Editing an antibody Fv against a HEAT repeat domain-containing protein, one mutant at a time

The target is a HEAT repeat domain-containing protein from Flavobacterium: MIYDNYLFKSKEEVIGLLNTGSSENIITALIGAVNGIDDWFWLEGLCLNYLHHTDFWVSKTAINSLGDIARIHKVLNVEKVLSELKLIKENKLSGLIRETVLDIELFVK
The starting binder is an antibody Fv, made of a VH and a VL chain: VH: EVQLVESGGGLVQPGGSLRLSCAASGFYGLDPGPHWVRQAPGKGLEWVASIDLLADSTYYADSVKGRFTISADTSKNTAYLQMNSLRAEDTAVYYCARLDRRLWANGSYGLAYWGQGTLVTVSS VL: DIQMTQSPSSLSASVGDRVTITCRASQSIGNNLAWYQQKPGKAPKLLIYSASSLQSGVPSRFSGSRSGTDFTLTISSLQPEDFATYYCQQGSISSPPLTFGQGTKVEIK

The two are predicted to dock like this:
Amino acid sequence: MIYDNYLFKSKEEVIGLLNTGSSENIITALIGAVNGIDDWFWLEGLCLNYLHHTDFWVSKTAINSLGDIARIHKVLNVEKVLSELKLIKENKLSGLIRETVLDIELFVK
Amino acid sequence: EVQLVESGGGLVQPGGSLRLSCAASGFYGLDPGPHWVRQAPGKGLEWVASIDLLADSTYYADSVKGRFTISADTSKNTAYLQMNSLRAEDTAVYYCARLDRRLWANGSYGLAYWGQGTLVTVSS
Amino acid sequence: DIQMTQSPSSLSASVGDRVTITCRASQSIGNNLAWYQQKPGKAPKLLIYSASSLQSGVPSRFSGSRSGTDFTLTISSLQPEDFATYYCQQGSISSPPLTFGQGTKVEIK
């Protein structure tokens, strides 16, 4: 898959896409936000808000984006993030959750 | 479990000031903001103010605009309502309320969590 | 600004009755409407969100529906604990202001 430029420098631009409610736009906003926004606390909050979305691909993207924040910013509220990941019961996501937890443990001091 | 606890209500003279607090537990991450809703004795519910923590923007009912300021300290998981130039018609129980972030993320905006309320009485 | 006209302002009913409460929006709000129950001395409790979706923990005798700008809360078989005041509410942080209906007091006949 070839991406379009998924990089946003503006929180306003990200929120505009999120407010459309479209799963495709939410996924684009999450990826673009993590790639372009410097505010790790805001990014963490954003990802946590979409973690339990009813669209499987939105939830999957939110989980993967938490791992990306850990790799890029080296900081998260680890206890909070891990407790929220534990609440996800979807079996199809268990492998990604495991990988994401490993990334958090590896990159966040 | 999400819990909201308001504090800071009391008796104040017209023209006075109070600061209300809403301490939250069980919230993780940023969500579209705390809301303040008030209810005058024997009356209905009236929205007062909201803060959108994601967009860093604030909104006020016309009746309080310029007099009240909503804010939040995310490190303390606490929202505030600074009330200045209080008037008799501001007498009410003040509730804080919040969305369920899972519902919000899916386009739903019901206020799922409410505190017990704190009474503000503005009287000579 | 959007006005919410709630009717009736009060009603008397017996246990087991079917109760219907209506809110009308002054303009289109889509499905962005919530219903709350409030008992004296207590905070409001969310019953219905998005016009028709039942909040977790709310008994299935409560239901919501929409026809255009007319919204209805129905209690299929009134129980003793349902005697309360009910409010509709429109608006959100994405679309302020928030507006409540005037309330409907449901009393024992």
Structures and binding effects alike are computed here, not measured, so however plausible they look, they are predictions only.

The first mutant carries two edits in the third VH loop, threonine in place of Arg102 and alanine in place of Asn106, and its interaction with the target is predicted to lose strength against the baseline, meaning the best design so far. In the baseline model, Arg102 rests against the target's His52, while the side chain of Asn106 hydrogen-bonds to His53 and Thr54, including the backbone of Thr54. The mutant gives no reliable model, so its new contacts can't be read. Alanine cannot form those side-chain hydrogen bonds, which may explain part of the loss, but the two edits are not separated. The baseline stays as it is. (Residues are numbered straight along each chain as shown, not by an antibody scheme.)

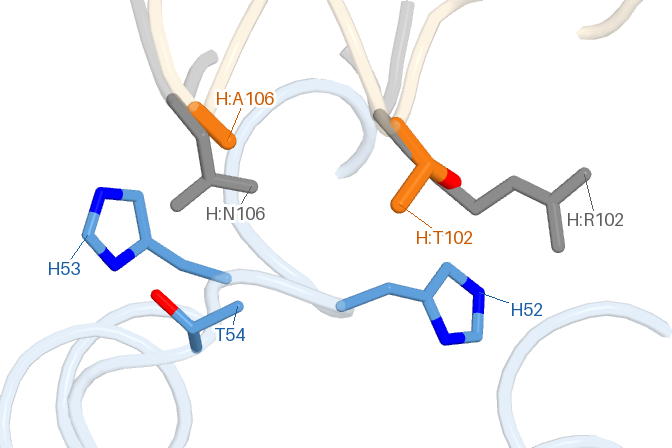
Threonine in place of Arg102 and alanine in place of Asn106 on VH, with old side chains gray, new ones orange, and the target's His52, His53 and Thr54 blue. Dashes in these pictures mark polar contacts in a single prediction; the discussion ignores those that don't recur across predictions.

Next come glycine in place of Leu30, in the first VH loop, and valine in place of Leu53, in the second. Predicted call: the pair reduces binding. Leu30 packs against the target's Phe41 and Trp42, and its backbone hydrogen-bonds to Asn49. Leu53 has no lasting contact with the target. Glycine has no side chain to lay against two aromatic residues, a likely reason for the drop, though valine's share is unknown and the mutant's pose is too uncertain to check. Neither edit is kept.

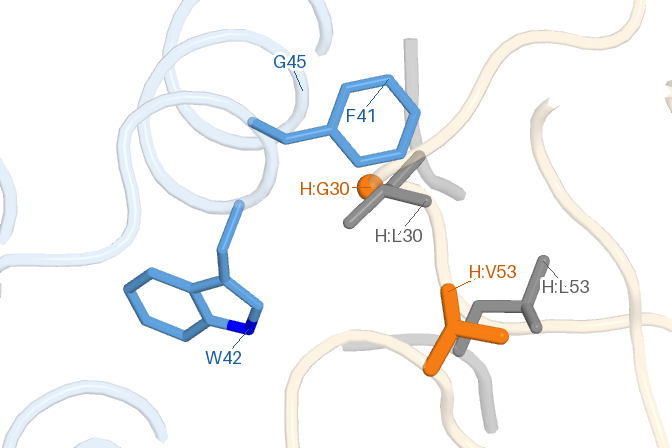
Glycine in place of Leu30 and valine in place of Leu53 on VH, near the target's Phe41, Trp42 and Gly45.

Leucine in place of VH Ala105, on the target: probable impairment. Ala105 sits in the third loop, where it packs on the target's Tyr50 and its backbone hydrogen-bonds to His53. The contacts of the new leucine can't be modelled with confidence. A plausible reading is that the bulkier side chain does not fit where alanine does. The baseline keeps its alanine.

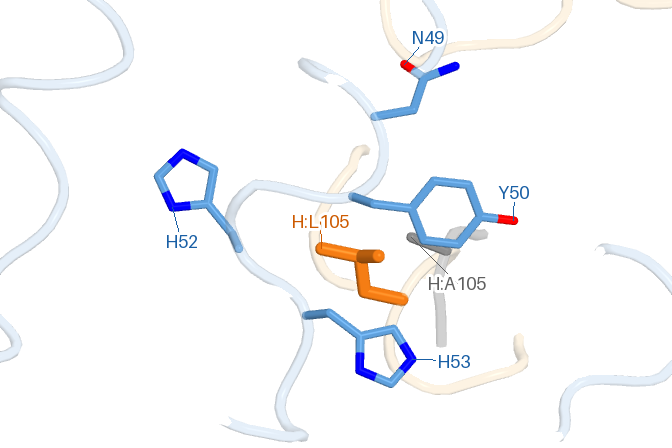
Leucine in place of Ala105 on VH, laid onto the earlier design's pose, near the target's Asn49, Tyr50, His52 and His53.

Evaluated with arginine in place of Trp104 and aspartate in place of Asn106, both in the third VH loop, this binder is predicted to bind more weakly than the baseline. Trp104 packs on the target's Asn49 and Tyr50, and Asn106 holds its hydrogen bonds to His53 and Thr54. No trustworthy arrangement emerges for the replacements. The mutant gives up a broad aromatic surface and a neutral amide together, and either change could be costly. The edits are dropped.

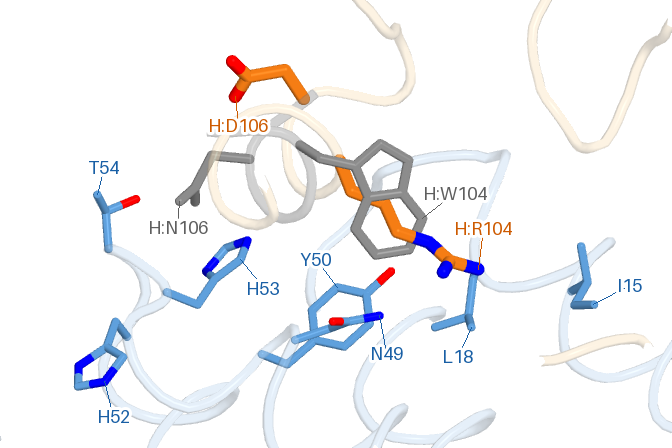
Arginine in place of Trp104 and aspartate in place of Asn106 on VH, near the target's Asn49, Tyr50, His53 and Thr54.

It is through asparagine in place of Gly107, again in the third VH loop, that the binder is modified next, and its predicted affinity for the target rises. Gly107 has no steady contact with the target. Asn107 packs on Gly21, in a target loop, and its side chain hydrogen-bonds to the backbone of Leu18, in a helix. With a single edit, the gain belongs to this position, and the new polar contact is its likely source. Asn107 joins the baseline.

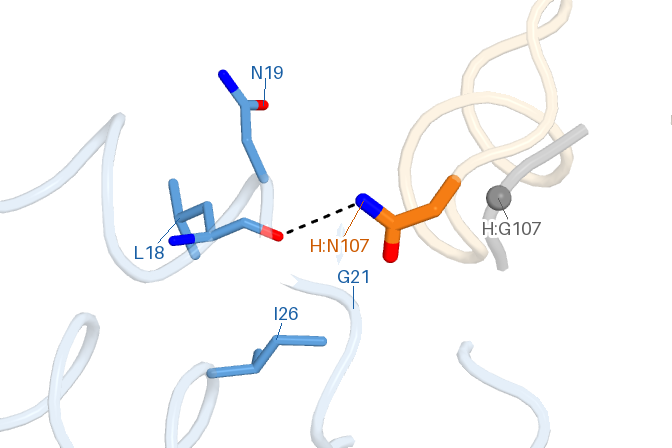
Asparagine in place of Gly107 on VH, near the target's Leu18, Asn19, Gly21 and Ile26.

Per the model, binding after lysine in place of VH Leu54 and valine in place of VH Asn107 moves downward relative to the baseline, and by a wide margin. Leu54, in the second loop, packs on the target's Trp42 and hydrogen-bonds to it through its own backbone. Asn107 makes the contacts with Leu18 and Gly21 just described. The mutant's pose is not dependable. Valine's side chain cannot hydrogen-bond as asparagine's does, and lysine brings a charge to a greasy contact, so both edits are suspects and neither is singled out. The baseline is unchanged.

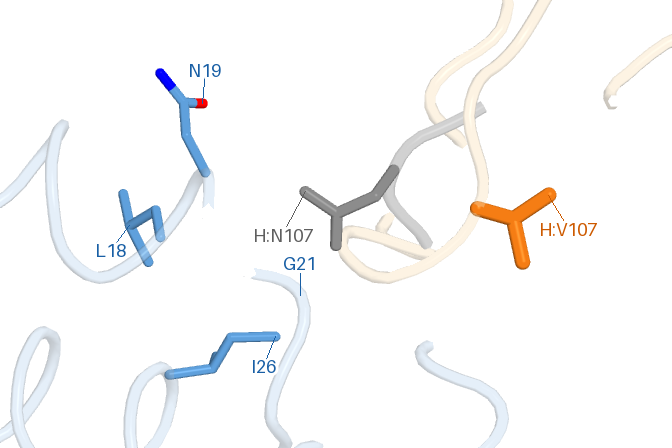
Lysine in place of Leu54 and valine in place of Asn107 on VH, laid onto the earlier design's pose, near the target's Leu18, Asn19, Gly21 and Ile26.

The interaction made by the mutant with phenylalanine in place of VH Asn107 is predicted to lose a great deal of strength against the baseline. This time the position is tested alone. Asparagine's hydrogen bond to the backbone of Leu18 and its packing on Gly21 are what is at stake, and the model offers no clear placement for the new ring. Phenylalanine is large and has no polar group on its side chain, so it probably cannot stand in for asparagine here. Asn107 stays.

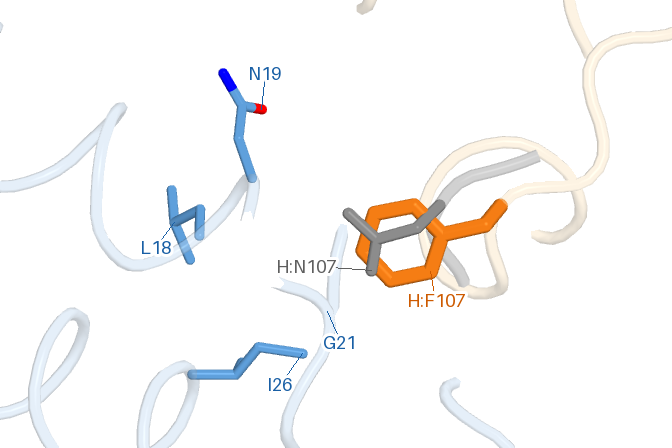
Phenylalanine in place of Asn107 on VH, near the target's Leu18, Asn19, Gly21 and Ile26.

Now isoleucine in place of VH Arg102 and valine in place of Ser94, in the third VL loop. Predicted call: the pair enhances binding, and strongly. Arg102 and Ile102 both pack on the target's His52, so that contact survives the change of side chain. On VL, Ser94 makes only slight contact with the target's Asn19, while Val94 packs on it properly. More nonpolar surface at the two sites may be what helps, but the edits arrive together and the credit cannot be divided. Both enter the baseline.

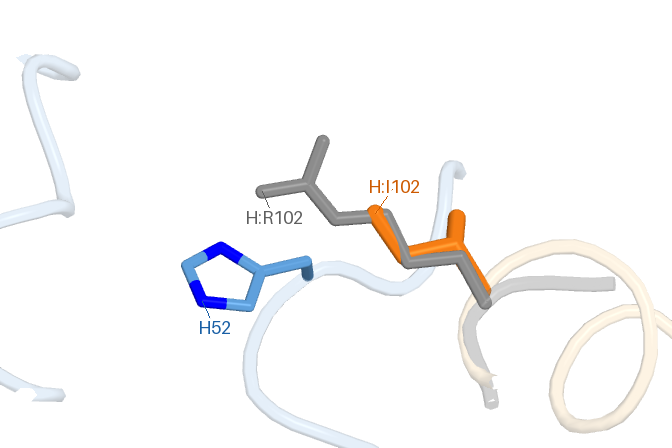
Isoleucine in place of Arg102 on VH, near the target's His52.

Proline in place of VH Ala105, on the target: probable impairment, and a large one. Ala105 again starts out packed on Tyr50, with its backbone hydrogen-bonded to the target's His53. The mutant's own contacts are left unresolved. Proline's ring closes back onto the backbone and restricts it, which could well disturb a residue that binds through its backbone. The baseline goes on with alanine.

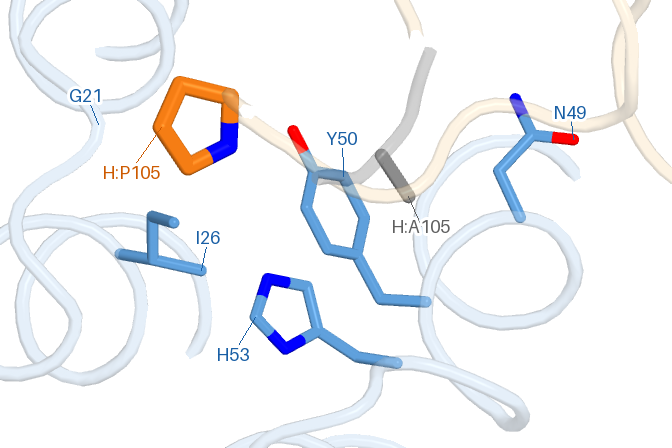
Proline in place of Ala105 on VH, laid onto the earlier design's pose, near the target's Gly21, Ile26, Asn49, Tyr50 and His53.

Evaluated with leucine in place of Asp31, in the first VH loop, this binder is predicted to bind more strongly than the baseline. Asp31 makes only glancing contact with the target's Asn49, whereas Leu31 packs against it. Nearby, VH Leu54 gains packing on Ile15 and Leu46, and VH Leu30 gives up its packing on Phe41. The likely reason for the gain is that an uncharged, greasier side chain settles more easily into this contact. Leu31 is carried forward.

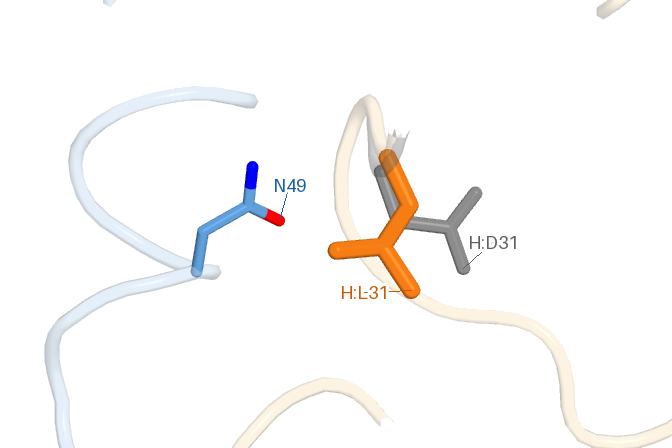
Leucine in place of Asp31 on VH, near the target's Asn49.

It is through asparagine in place of Tyr28, in the first VH loop, that the binder is modified next, and its predicted affinity for the target falls. The contacts alone would not foretell this. Tyr28 packs on the target's Lys80 and Glu84; Asn28 still does, and adds a hydrogen bond to Glu84. Elsewhere, VH Asn106 loses its hydrogen bond to the backbone of Thr54. Perhaps the smaller side chain, without an aromatic ring, simply covers less of the target. Tyr28 remains.

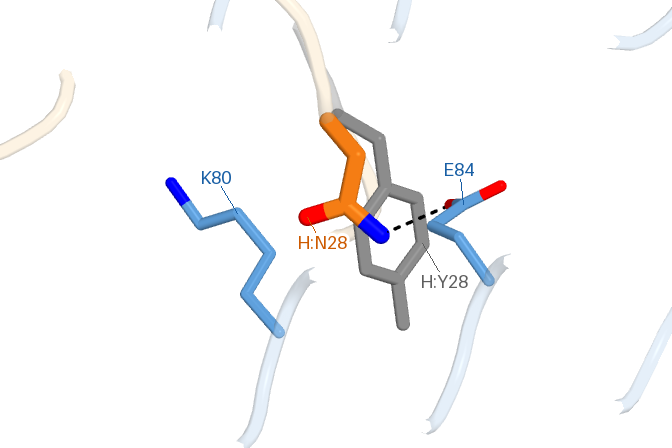
Asparagine in place of Tyr28 on VH, near the target's Lys80 and Glu84.

Per the model, binding after arginine in place of VH Trp104 and proline in place of VH Ala105 moves far downward relative to the baseline. Trp104 had been packing on the target's Asn49 and Tyr50, next to Ala105 with its contacts to Tyr50 and His53. Where the new residues settle is unclear. Proline at 105 is already predicted to be very harmful alone, so this result says little about arginine. Both edits are discarded.

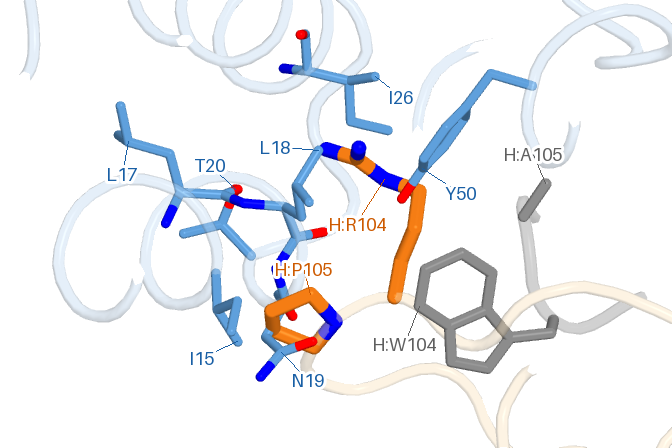
Arginine in place of Trp104 and proline in place of Ala105 on VH, laid onto the earlier design's pose, near the target's Ile15, Leu18, Ile26 and Tyr50.

The interaction made by the mutant with arginine in place of VH Ile102 and aspartate in place of VH Asn106 is predicted to lose much of its strength against the baseline. The first edit restores the starting residue at 102, where isoleucine packs on the target's His52. The second removes the amide that hydrogen-bonds to His53 and Thr54. The resulting pose is too vague to interpret, and the pair leaves open which edit does the damage. The baseline holds.

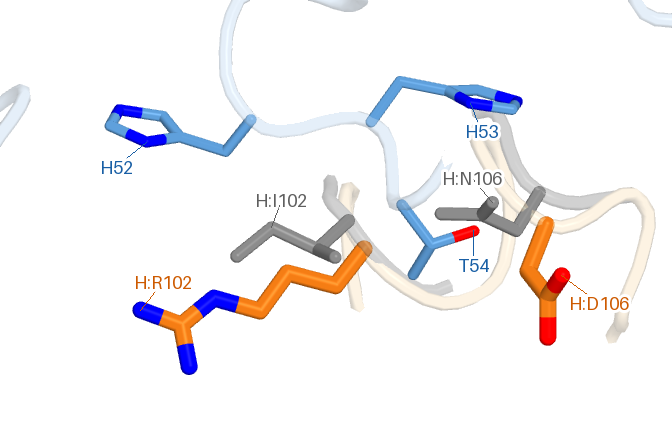
Arginine in place of Ile102 and aspartate in place of Asn106 on VH, laid onto the earlier design's pose, near the target's His52, His53 and Thr54.

Next, aspartate in place of VH Asn106, with no other edit. Predicted call: it reduces binding, heavily. Asn106 is the residue whose side chain hydrogen-bonds to His53 and Thr54 and to the backbone of Thr54. The aspartate has no reliable placement. It is nearly the same size as asparagine, so size is an unlikely culprit; the swap of a neutral amide for a negative charge probably matters more. Asn106 is retained.

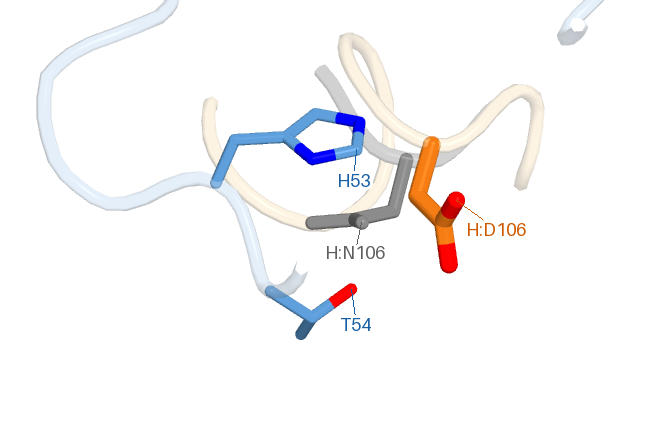
Aspartate in place of Asn106 on VH, laid onto the earlier design's pose, near the target's His53 and Thr54.

Tyrosine in place of VH Leu30 and leucine in place of VH Ala55, on the target: probable improvement. Leu30 packs on Trp42 and Gly45, with a backbone hydrogen bond to Asn49. Tyr30 gives up that bond and packs on Phe41 and Trp42. Ala55, in the second loop, only grazes Ile15, while Leu55 packs on Lys11, Glu12 and Ile15. VH Tyr28 also gains packing on Phe41 and Glu44 and a hydrogen bond to Glu44, though VH Leu54 loses Leu46. Larger side chains covering more of the helices may account for the gain, which the two edits share. Both join the baseline.

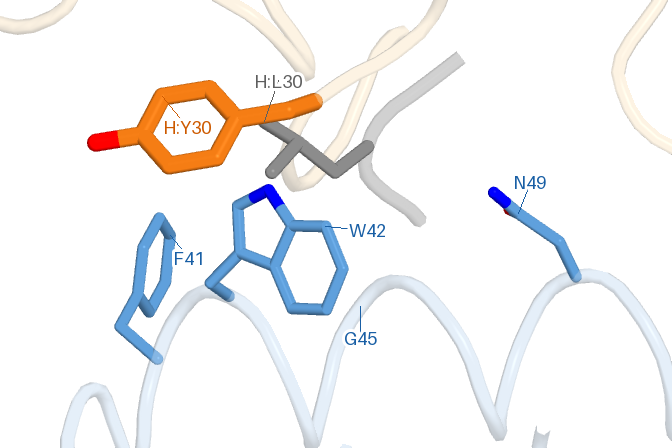
Tyrosine in place of Leu30 on VH, near the target's Phe41, Trp42, Gly45 and Asn49.

Evaluated with arginine in place of Ala105 and histidine in place of Asn107, both in the third VH loop, this binder is predicted to bind far more weakly than the baseline. Ala105 supplies packing on Tyr50 and a backbone hydrogen bond to His53; Asn107 supplies the hydrogen bond to the backbone of Leu18 and packing on Gly21. The mutant's contacts cannot be made out. Both new side chains are bulkier than the old, which may be too much for this part of the loop, but the edits are not told apart. Neither is adopted.

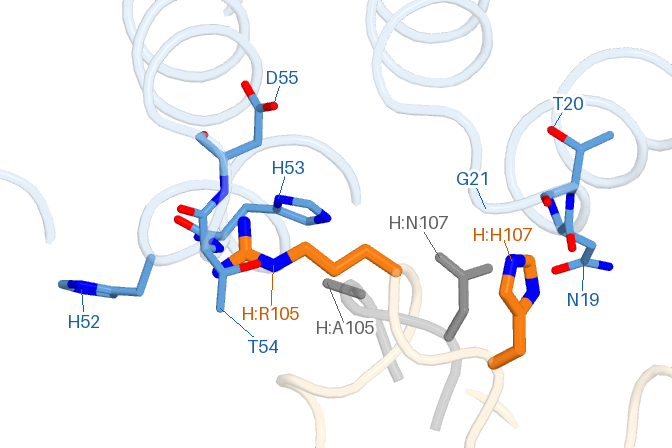
Arginine in place of Ala105 and histidine in place of Asn107 on VH, laid onto the earlier design's pose, near the target's Gly21, His52, His53 and Thr54.

It is through aspartate in place of VH Gly29 and glutamate in place of VH Leu55 that the binder is modified here, and its predicted affinity for the target falls steeply. Gly29 only brushes Phe41, and Asp29 has no steady contact at all. Leu55 packs on Lys11, Glu12 and Ile15; Glu55 keeps only Ile15. VH Trp104 also loses its packing on Leu46. Negative charge brought close to the target's Glu12 may be part of the problem, but the pair cannot be split. The baseline stands.

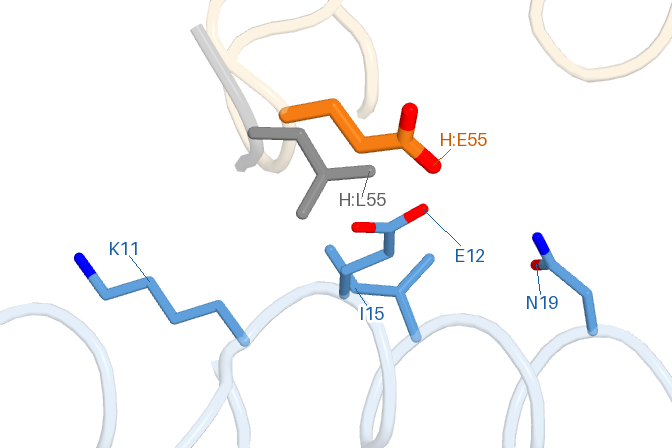
Glutamate in place of Leu55 on VH, near the target's Lys11, Glu12, Ile15 and Asn19.

The best design overall is therefore the one completed by Tyr30 and Leu55, which also carries Asn107, Ile102, Leu31 and, on VL, Val94. It is predicted to bind far more strongly than the starting Fv.

The final design: VH: EVQLVESGGGLVQPGGSLRLSCAASGFYGYLPGPHWVRQAPGKGLEWVASIDLLLDSTYYADSVKGRFTISADTSKNTAYLQMNSLRAEDTAVYYCARLDRILWANNSYGLAYWGQGTLVTVSS VL: DIQMTQSPSSLSASVGDRVTITCRASQSIGNNLAWYQQKPGKAPKLLIYSASSLQSGVPSRFSGSRSGTDFTLTISSLQPEDFATYYCQQGSIVSPPLTFGQGTKVEIK

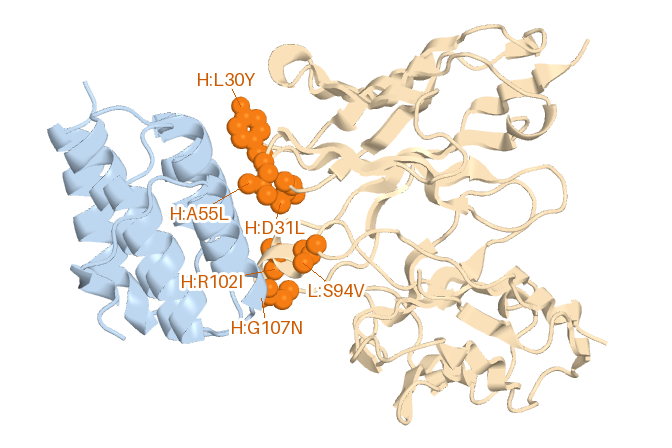
The whole final complex, with the target pale blue, the binder pale orange, and the side chains that differ from the start shown as orange spheres.

What does this target want from a binder? The predictions favor a third VH loop that is precise and mostly left alone. Position 106 needs asparagine, for its hydrogen bonds to His53 and Thr54; aspartate alone is very costly, and alanine also appears in a weaker pair. Position 105 needs a small residue with a free backbone: leucine and proline each do harm alone, and arginine fares badly in a pair. Position 107 favors asparagine, which reaches the backbone of Leu18. It beats both glycine and phenylalanine in single edits, while valine and histidine appear only in losing pairs.

Trp104 looks worth keeping for its aromatic packing, though arginine there is tried only beside other edits. Isoleucine at 102 arrives in a strongly favored pair with Val94 on VL, so their separate worth is unknown. Arg101, which forms a salt bridge with Glu84, is never changed, so its value is untested.

Across the target's helices, the first two VH loops do best with greasy or aromatic side chains. Leucine at 31 and tyrosine at 28 are each supported by a single edit. Tyrosine at 30 and leucine at 55 are supported as a pair, and leucine at 54 is challenged only by lysine in a losing pair.

What to avoid is bulk at 105, loss of the amide at 106 or 107, and, more tentatively, new acidic residues at 29 and 55, close to a surface that already has glutamates of its own.